User: Which surface of the S-protein homolog from Ranunculaceae does this minibinder cover?

Target: MGFGFSSNKIHGSKLTQLLLVAVMFLLWECSSVSGQRWISQIKTTVSVWNQLSENSTQHTGLYLHCKSADDDLGPHVLGVGQEFKWKFYVNIWETTLFWCYMAWIDTDGRQVQGSFDVYKAKRDYRKSGYHYCPRYVKRRGIYGNGPEPMFTWAPKE

Starting binder: MKERVIRDENGEIILMLYRGFNLFKVKDKVKLIFEKSPIKATAKSIEDAKKLADKLVEEYEKEKAKQ

Predicted structure:
């Protein structure tokens, strides 16, 4: 065994091996840190607005409780013109989902409530303005950026 | 006329309409929002919120009558 380790057969290949190890380590770090959990490094914002009285002649409050599989955002009450917003990263599988329970009582006593998927990555992530998703709660329903409601309230029984 | 309350899945009141006030039960308090003007208030319970709403309605009616 008097030969082997000092043969220096690694003169050019030693540098090549070091570069390969460094590249593999860098690829491993990048793969395990940045690319595995979120589809974007920019947070998405959802904002829910109470617009139950557009002309400000009525002050109907909105009960709001939003959740995801991992987070409970707790109950909130919004006066007309107030917002509740939160920020999050969208996961790499585009399965990020927030749903909100909403409830209000109209001035005539009509009870209105429902649960709606206010953010759904498979629906919302690839649309225009995908980093900011406003949701406007109105008497006819819940609106996004379009002229028609995304969701409507259930009919009165 | 149907009952003017909304309850959670456990039957607990989360929202009630009382004398023009929306009474919202949120955790350990009740928030009051008046339908006819930008009056807002907070109480410790539904019972206390109703008493407060009665006082505020009386004050509102007195101020309204001056106009």

Advisor: The binder's strands lie across target strands bearing Tyr63, Val77, Tyr101, Ala103, Ile105 and Gln111. Around this largely hydrophobic patch are target loops carrying His59, Gly61, Pro75, Thr107 and Gly109. All structures and outcomes here are computed, with no binder made or tested.

User: With the starting binder as the template, what does p.Ile6Leu/p.Phe24Ile do?

Advisor: It underperforms in silico, so the template stays. Both positions are on binder strands: Ile6 rests on the target's Ala103, Ile105 and Gln111, and Phe24 covers its Gly61, Leu62, Tyr63 and Val77. The mutant cannot be placed with confidence. Shifting a branch point or removing a ring could each spoil the fit.

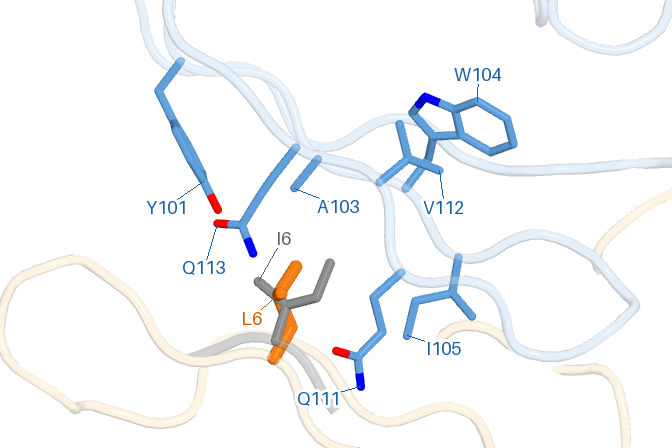
Here p.Ile6Leu is overlaid on the template's pose near target Ala103, Ile105 and Gln111, with the old side chain gray, the new one orange and target residues blue. The close-ups each come from a single predicted structure, whose polar contacts are dashed; the text goes by what most predictions agree on, which may be fewer bonds.

User: What about p.Lys40Phe?

Advisor: The predicted effect is negative, and it is dropped. Lys40, on the binder's fifth strand, only grazes target Gln82, and phenylalanine finds no lasting partner. Such marginal contacts leave the decline unexplained.

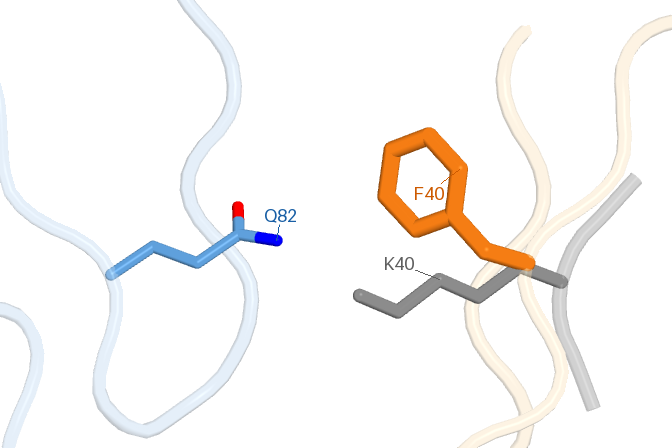
The p.Lys40Phe substitution is shown with target Gln82.

User: How does p.Phe34Trp fare?

Advisor: Predicted binding is essentially unchanged, and the template keeps Phe34. Either ring on this fourth binder strand merely brushes target His59, so the extra aromatic area apparently goes unused.

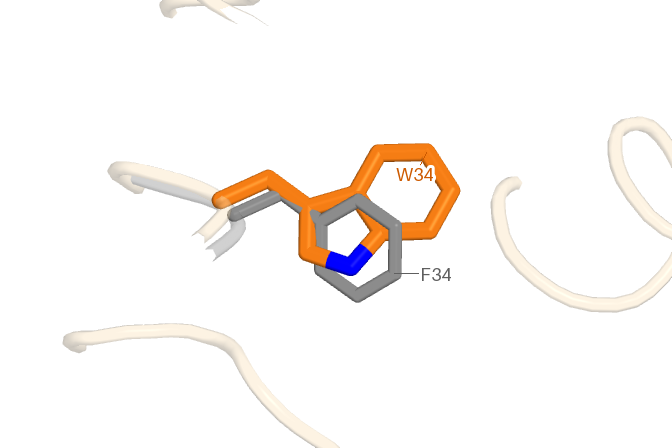
Around p.Phe34Trp, no target residue is near enough to draw.

User: And p.Arg4Ser?

Advisor: This mutant comes out ahead in the prediction and becomes the template. Arg4, in a binder loop, leans on target Gly109. Serine keeps that contact, touches Ile105, and hydrogen-bonds to the Gly109 backbone and to Gln111, although binder Glu3 loses its backbone bond to Gln111. A short hydroxyl side chain probably suits these nearby polar groups better than a long, flexible one.

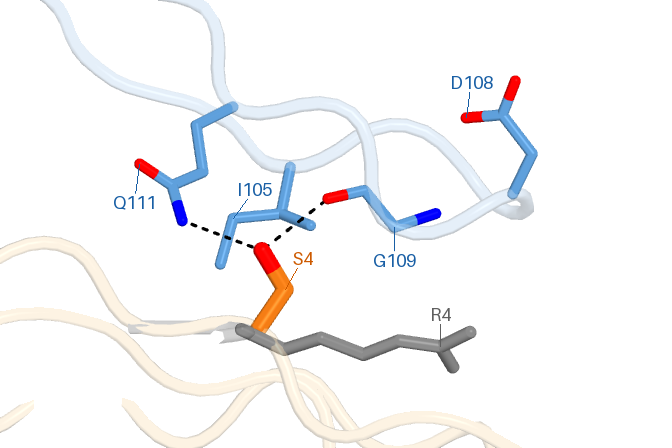
The p.Arg4Ser substitution appears with target Ile105, Gly109 and Gln111.

User: What happens with p.Ile6Met/p.Leu17Phe?

Advisor: It is predicted to destabilize the complex greatly and is discarded. Binder Ile6 and second-strand Leu17 both press on target Ile105, and no reliable pose emerges after the change. A longer chain and a bulkier ring may crowd that residue, but their effects cannot be separated.

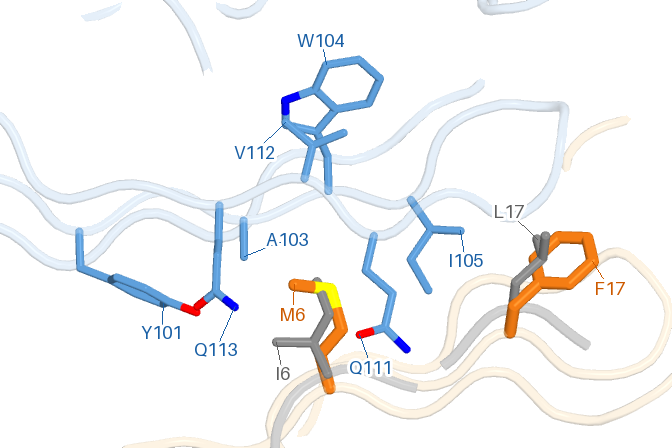
Both parts of p.Ile6Met/p.Leu17Phe are shown with target Ala103, Ile105 and Gln111.

User: What does p.Ile14Leu give?

Advisor: Predicted binding is sharply reduced, so Ile14 stays. From the binder's second strand, it fits against target Tyr63 and Tyr101, whereas the leucine mutant has no dependable placement. The two side chains are isomers, which suggests that these tyrosines select for shape as well as hydrophobicity.

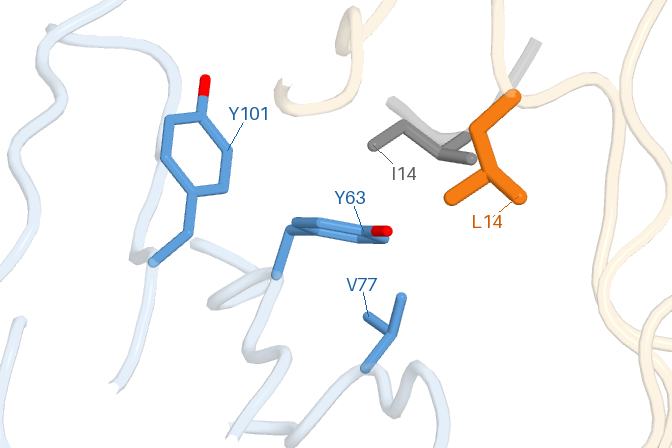
The p.Ile14Leu substitution is drawn with target Tyr63, Val77 and Tyr101.

User: How about p.Ile6Phe/p.Asn22Gln?

Advisor: The pair falls far behind in the prediction and is not kept. Phe6 retains the isoleucine's partners and extends to target Val112 and Gln113. On the third strand, Gln22 preserves the asparagine's hydrogen bond to the target's Gly61 backbone, adds one to the His59 backbone and touches Thr60.

Elsewhere, binder Ser4 trades its bond to Gln111 for simple contact and stops resting on Gly109, while binder Glu35 leaves Thr107. The larger side chains may gain their reach by disturbing other parts of the interface.

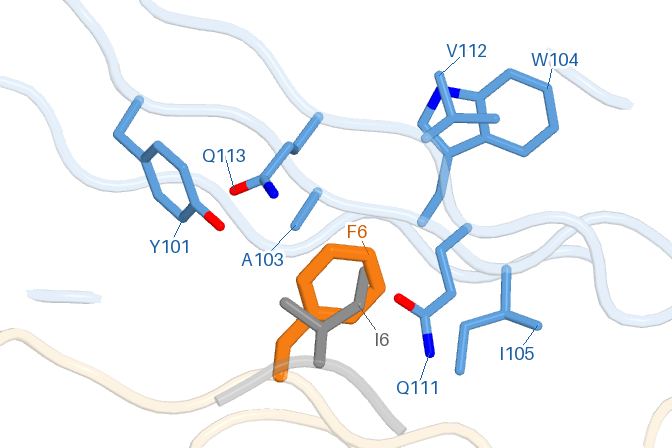
The p.Ile6Phe substitution is shown among target Ala103, Ile105, Gln111, Val112 and Gln113.

User: And p.Ile6Met/p.Glu35Lys?

Advisor: It underperforms badly in silico, leaving the template as it is. Met6 keeps the isoleucine's contacts and adds target Gln113. In a binder loop, Lys35 retains the glutamate's backbone-to-backbone bond with target His59 but loses touch with Thr107. Either that loss, the charge reversal or methionine's flexibility could be responsible.

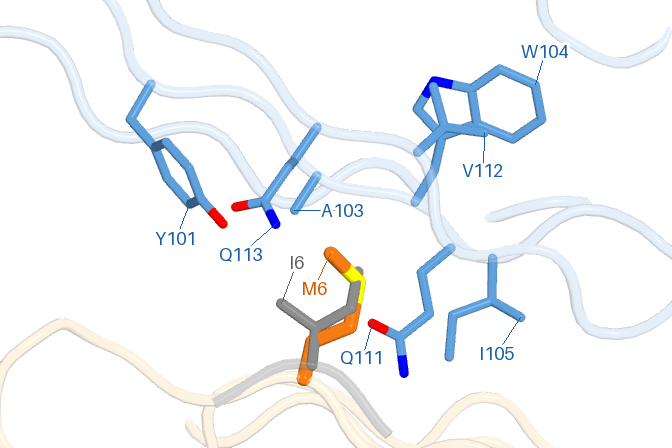
The p.Ile6Met substitution appears with target Ala103, Ile105, Gln111 and Gln113.

User: What is the result of p.Glu35Gln/p.Lys36Arg?

Advisor: It is predicted to stabilize the complex substantially and becomes the template, carrying Ser4 along. Gln35 holds on to target His59 and Thr107 and adds a hydrogen bond to the Ile105 backbone. Its amide can donate to a carbonyl, which a charged glutamate cannot. Binder Ile33 also settles on target Gly61.

In the same binder loop, Lys36 skims target Thr57 and His59, and Arg36 skims only His59. Glutamine therefore looks the likelier contributor, though the two substitutions arrive together.

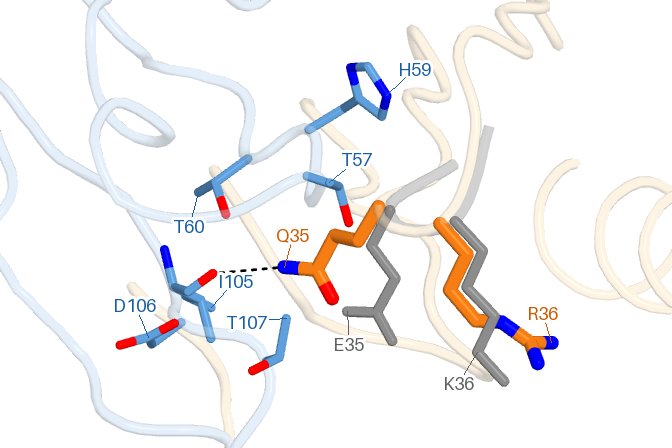
The p.Glu35Gln/p.Lys36Arg pair is drawn with target Thr57, His59, Ile105 and Thr107.

User: How does p.Ile14Leu do on this template?

Advisor: The predicted effect is strongly negative, and Ile14 is retained. Its fit against target Tyr63 and Tyr101 again gives way to an uncertain pose. Seeing this in both backgrounds supports the idea that the position of the branch matters.

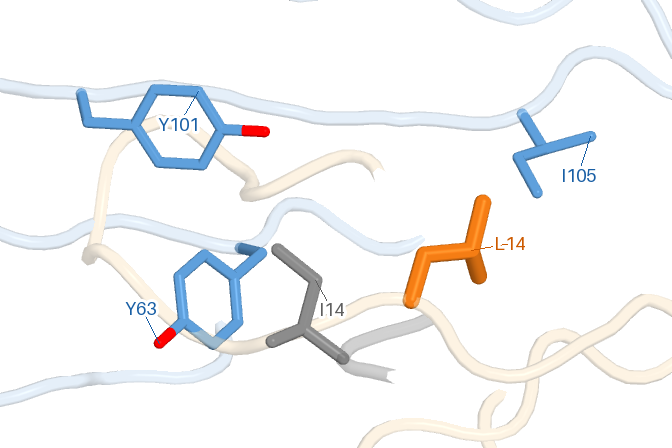
Here p.Ile14Leu is overlaid on the template's pose beside target Tyr63, Tyr101 and Ile105.

User: What about p.Val5Thr?

Advisor: It comes out level in the prediction, so Val5 remains. This first-strand binder residue bonds to target Gln111 through its backbone, which similarly shaped threonine does too. Binder Leu15 slips off target Ala103 without evident cost.

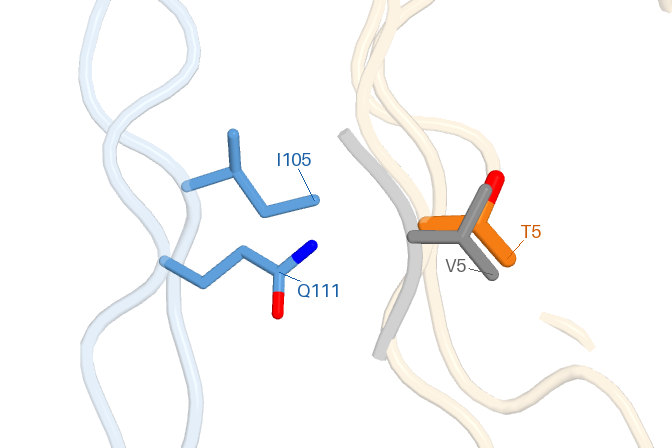
The p.Val5Thr substitution is shown with target Ile105 and Gln111.

User: And p.Val5Thr/p.Leu15Ile?

Advisor: Predicted binding is about the same, and the template stands. Thr5 keeps the backbone bond to target Gln111. On the second strand, Ile15 matches the leucine's contacts with target Ala103, Trp104 and Ile105 and adds Tyr63, while binder Ile33 leaves Gly61. This spot seems to accept either isomer.

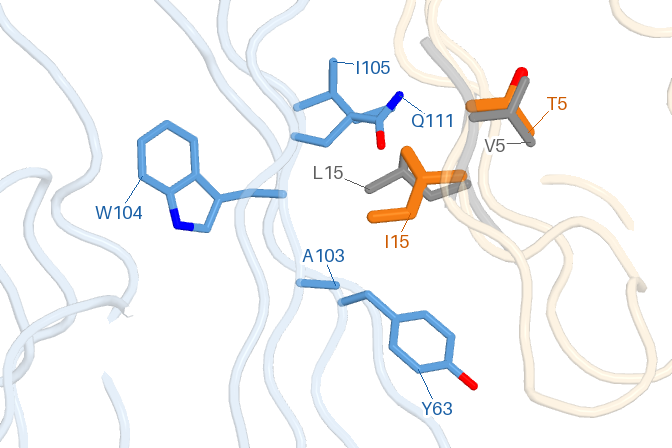
The p.Val5Thr/p.Leu15Ile pair appears with target Tyr63, Ala103, Trp104, Ile105 and Gln111.

User: What does p.Phe34Gln/p.Pro38Ser do?

Advisor: It is predicted to destabilize the complex and is set aside. Binder position 34 stays at the fringe of target His59. Pro38, in a binder loop, rests against that histidine, but serine hardly reaches it, and binder Ile33 loses Gly61. Proline may supply both contact surface and loop rigidity, though removing the aromatic ring could also matter.

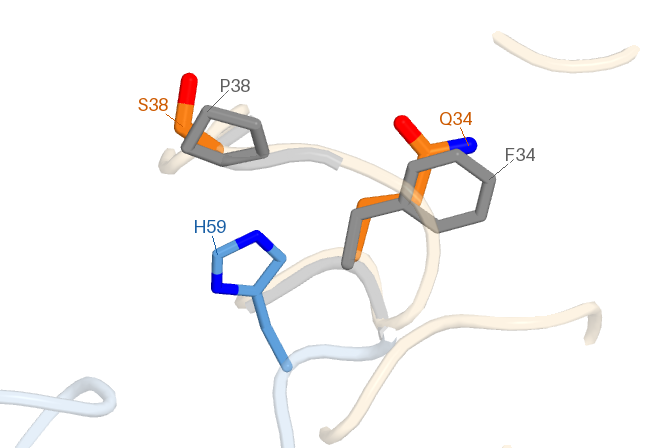
The p.Phe34Gln/p.Pro38Ser pair is drawn with target His59.

User: How does p.Leu15Ile/p.Phe34Met compare?

Advisor: It comes out behind in the prediction and is not adopted. Ile15 again adds target Tyr63, and Met34, like phenylalanine, only brushes His59. Binder Lys27 gains target Pro75 and binder Ile33 moves from Gly61 to His59, but the binder's Asn22 loses its bond to Gly61 and its Pro38 leaves His59.

Since Ile15 is tolerated alongside Thr5, suspicion falls on Met34. An aromatic ring there may help hold the neighboring binder residues in place.

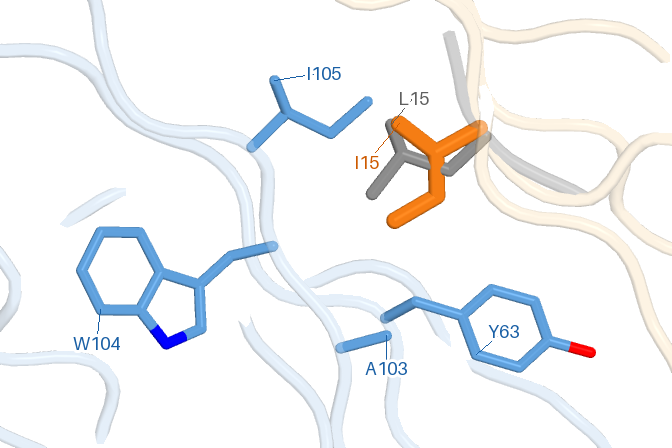
The p.Leu15Ile substitution is shown with target Tyr63, Ala103, Trp104 and Ile105.

User: What about p.Ile14Thr/p.Leu17Phe?

Advisor: Predicted binding is greatly reduced, so neither is kept. Smaller, polar Thr14 still meets target Tyr63 but loses Tyr101. Phe17 keeps the leucine's contact with target Ile105 and adds Thr107, while binder Ile33 leaves Gly61. Poorer coverage of the tyrosines is a plausible cause, although Phe17 may share the blame.

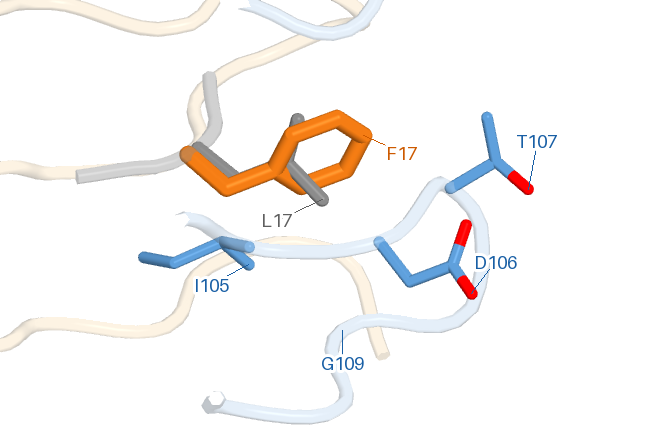
The p.Leu17Phe substitution appears with target Ile105, Asp106, Thr107 and Gly109.

User: And p.Gln35Ile?

Advisor: This mutant underperforms by a wide margin in silico, and Gln35 stays. Isoleucine preserves the backbone bond to target His59 and the contact with Thr107, but its side chain cannot hydrogen-bond to the Ile105 backbone. Binder Ile33 also loses Gly61. As a lone substitution, it is good evidence that the amide matters.

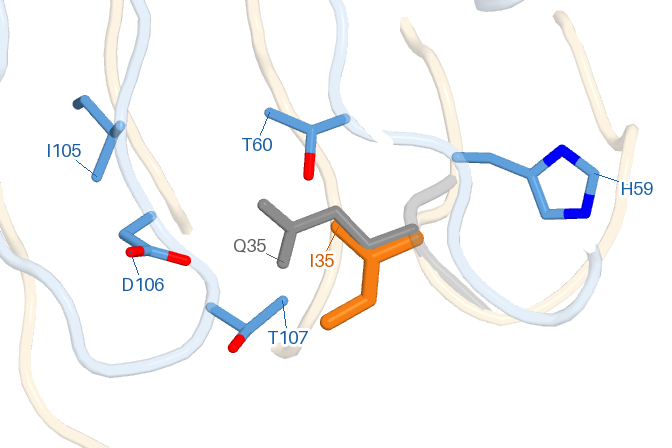
The p.Gln35Ile substitution is drawn with target His59, Ile105 and Thr107.

User: What happens with p.Met16Phe?

Advisor: The predicted effect is negative, so the template keeps Met16. Both side chains, on the binder's second strand, make only glancing contact with target Ile105. The interface offers no clear explanation.

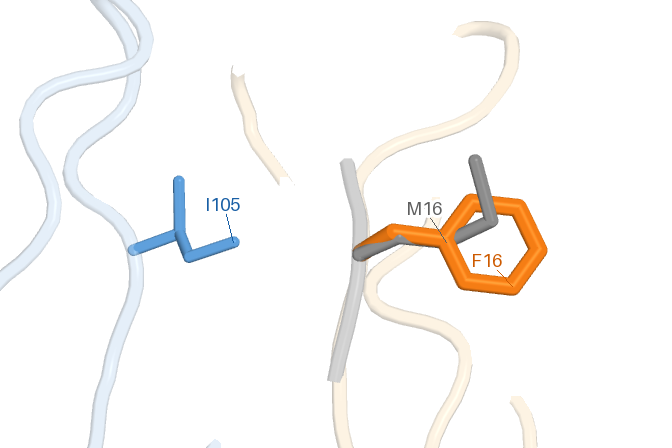
The p.Met16Phe substitution is shown with target Ile105.

User: How does p.Val5Pro fare?

Advisor: It underperforms in silico and is dropped. Proline lacks a backbone NH, and position 5 loses its hydrogen bond to target Gln111. Binder Ser4 forms a backbone bond to Gln111 instead but gives up its bond to Gly109. Binder Gln35 gains a bond to the target's Asp106 backbone, and Ile33 leaves Gly61. These rearrangements apparently fail to make up for the disrupted strand.

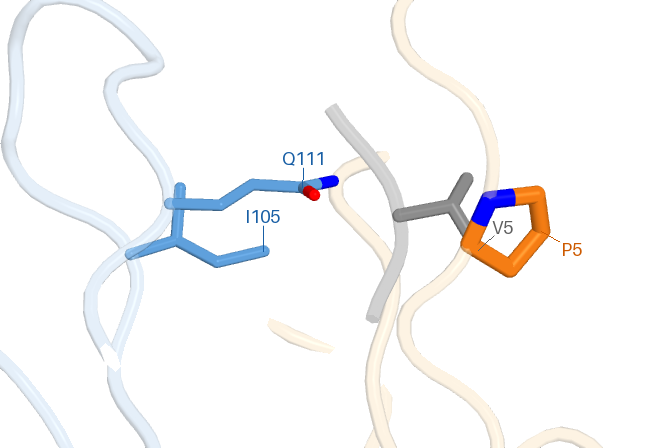
The p.Val5Pro substitution appears with target Ile105 and Gln111.

User: And p.Val5Ile/p.Ser37Asn?

Advisor: Predicted binding is reduced, and the template is retained. Ile5 keeps the backbone bond to target Gln111. In the binder loop, Ser37 grazes target His59 while asparagine has no stable contact, and binder Ile33 loses Gly61. That last loss also occurs in a neutral mutant, so these small differences do not identify a cause.

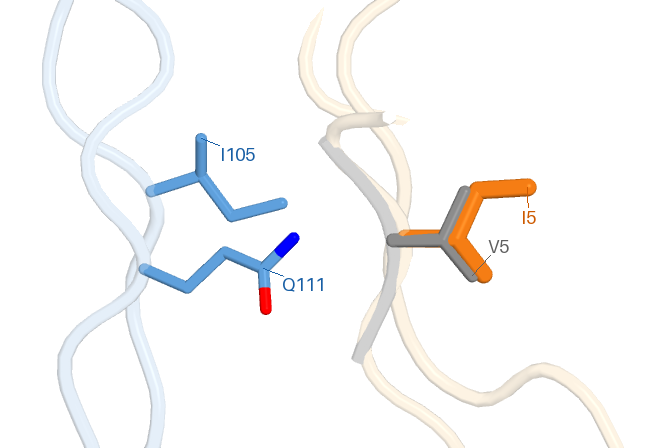
The p.Val5Ile substitution is drawn with target Ile105 and Gln111.

User: Which design is best overall?

Advisor: The one carrying p.Arg4Ser/p.Glu35Gln/p.Lys36Arg. It far outperforms the starting binder in silico, and its interface is modelled with confidence.

Final binder: MKESVIRDENGEIILMLYRGFNLFKVKDKVKLIFQRSPIKATAKSIEDAKKLADKLVEEYEKEKAKQ

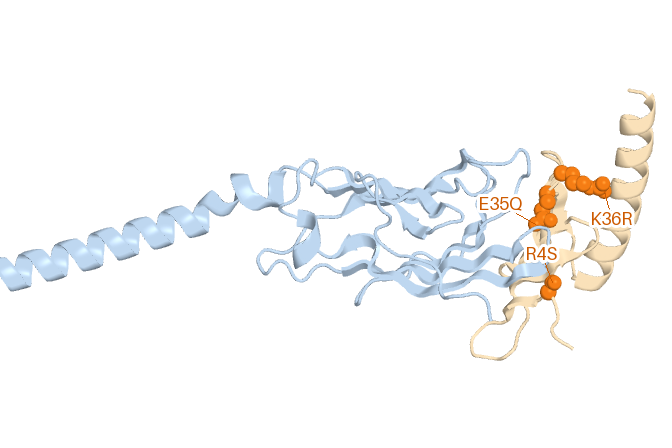
The whole final complex shows the target in pale blue, the binder in pale orange and side chains that differ from the start as orange spheres.

User: What does this target want from a binder?

Advisor: The predictions favor closely fitted hydrophobic side chains in the center. Binder Ile14, against target Tyr63 and Tyr101, is the clearest case. Binder Ile6, Leu15 and Leu17 surround target Ile105, and Phe24 spans the patch from Gly61 to Val77. Position 15 appears to take leucine or isoleucine. Every mutant altering 6, 17 or 24 falls behind, though always with another substitution present.

At the rim, they favor neutral polar groups that reach the target's backbone: binder Ser4 to Gly109, Gln35 to Ile105 and Asn22 to Gly61. Backbone bonds from binder position 5 to Gln111 and from 35 to His59 are worth preserving, with valine or threonine at 5. So, more tentatively, are Pro38 against target His59 and an aromatic ring at binder position 34.

The predictions argue against leucine at 14, proline at 5, isoleucine at 35 and phenylalanine at the peripheral positions 16 and 40. They also discourage adding bulk around target Ile105 simply to touch more of the surface.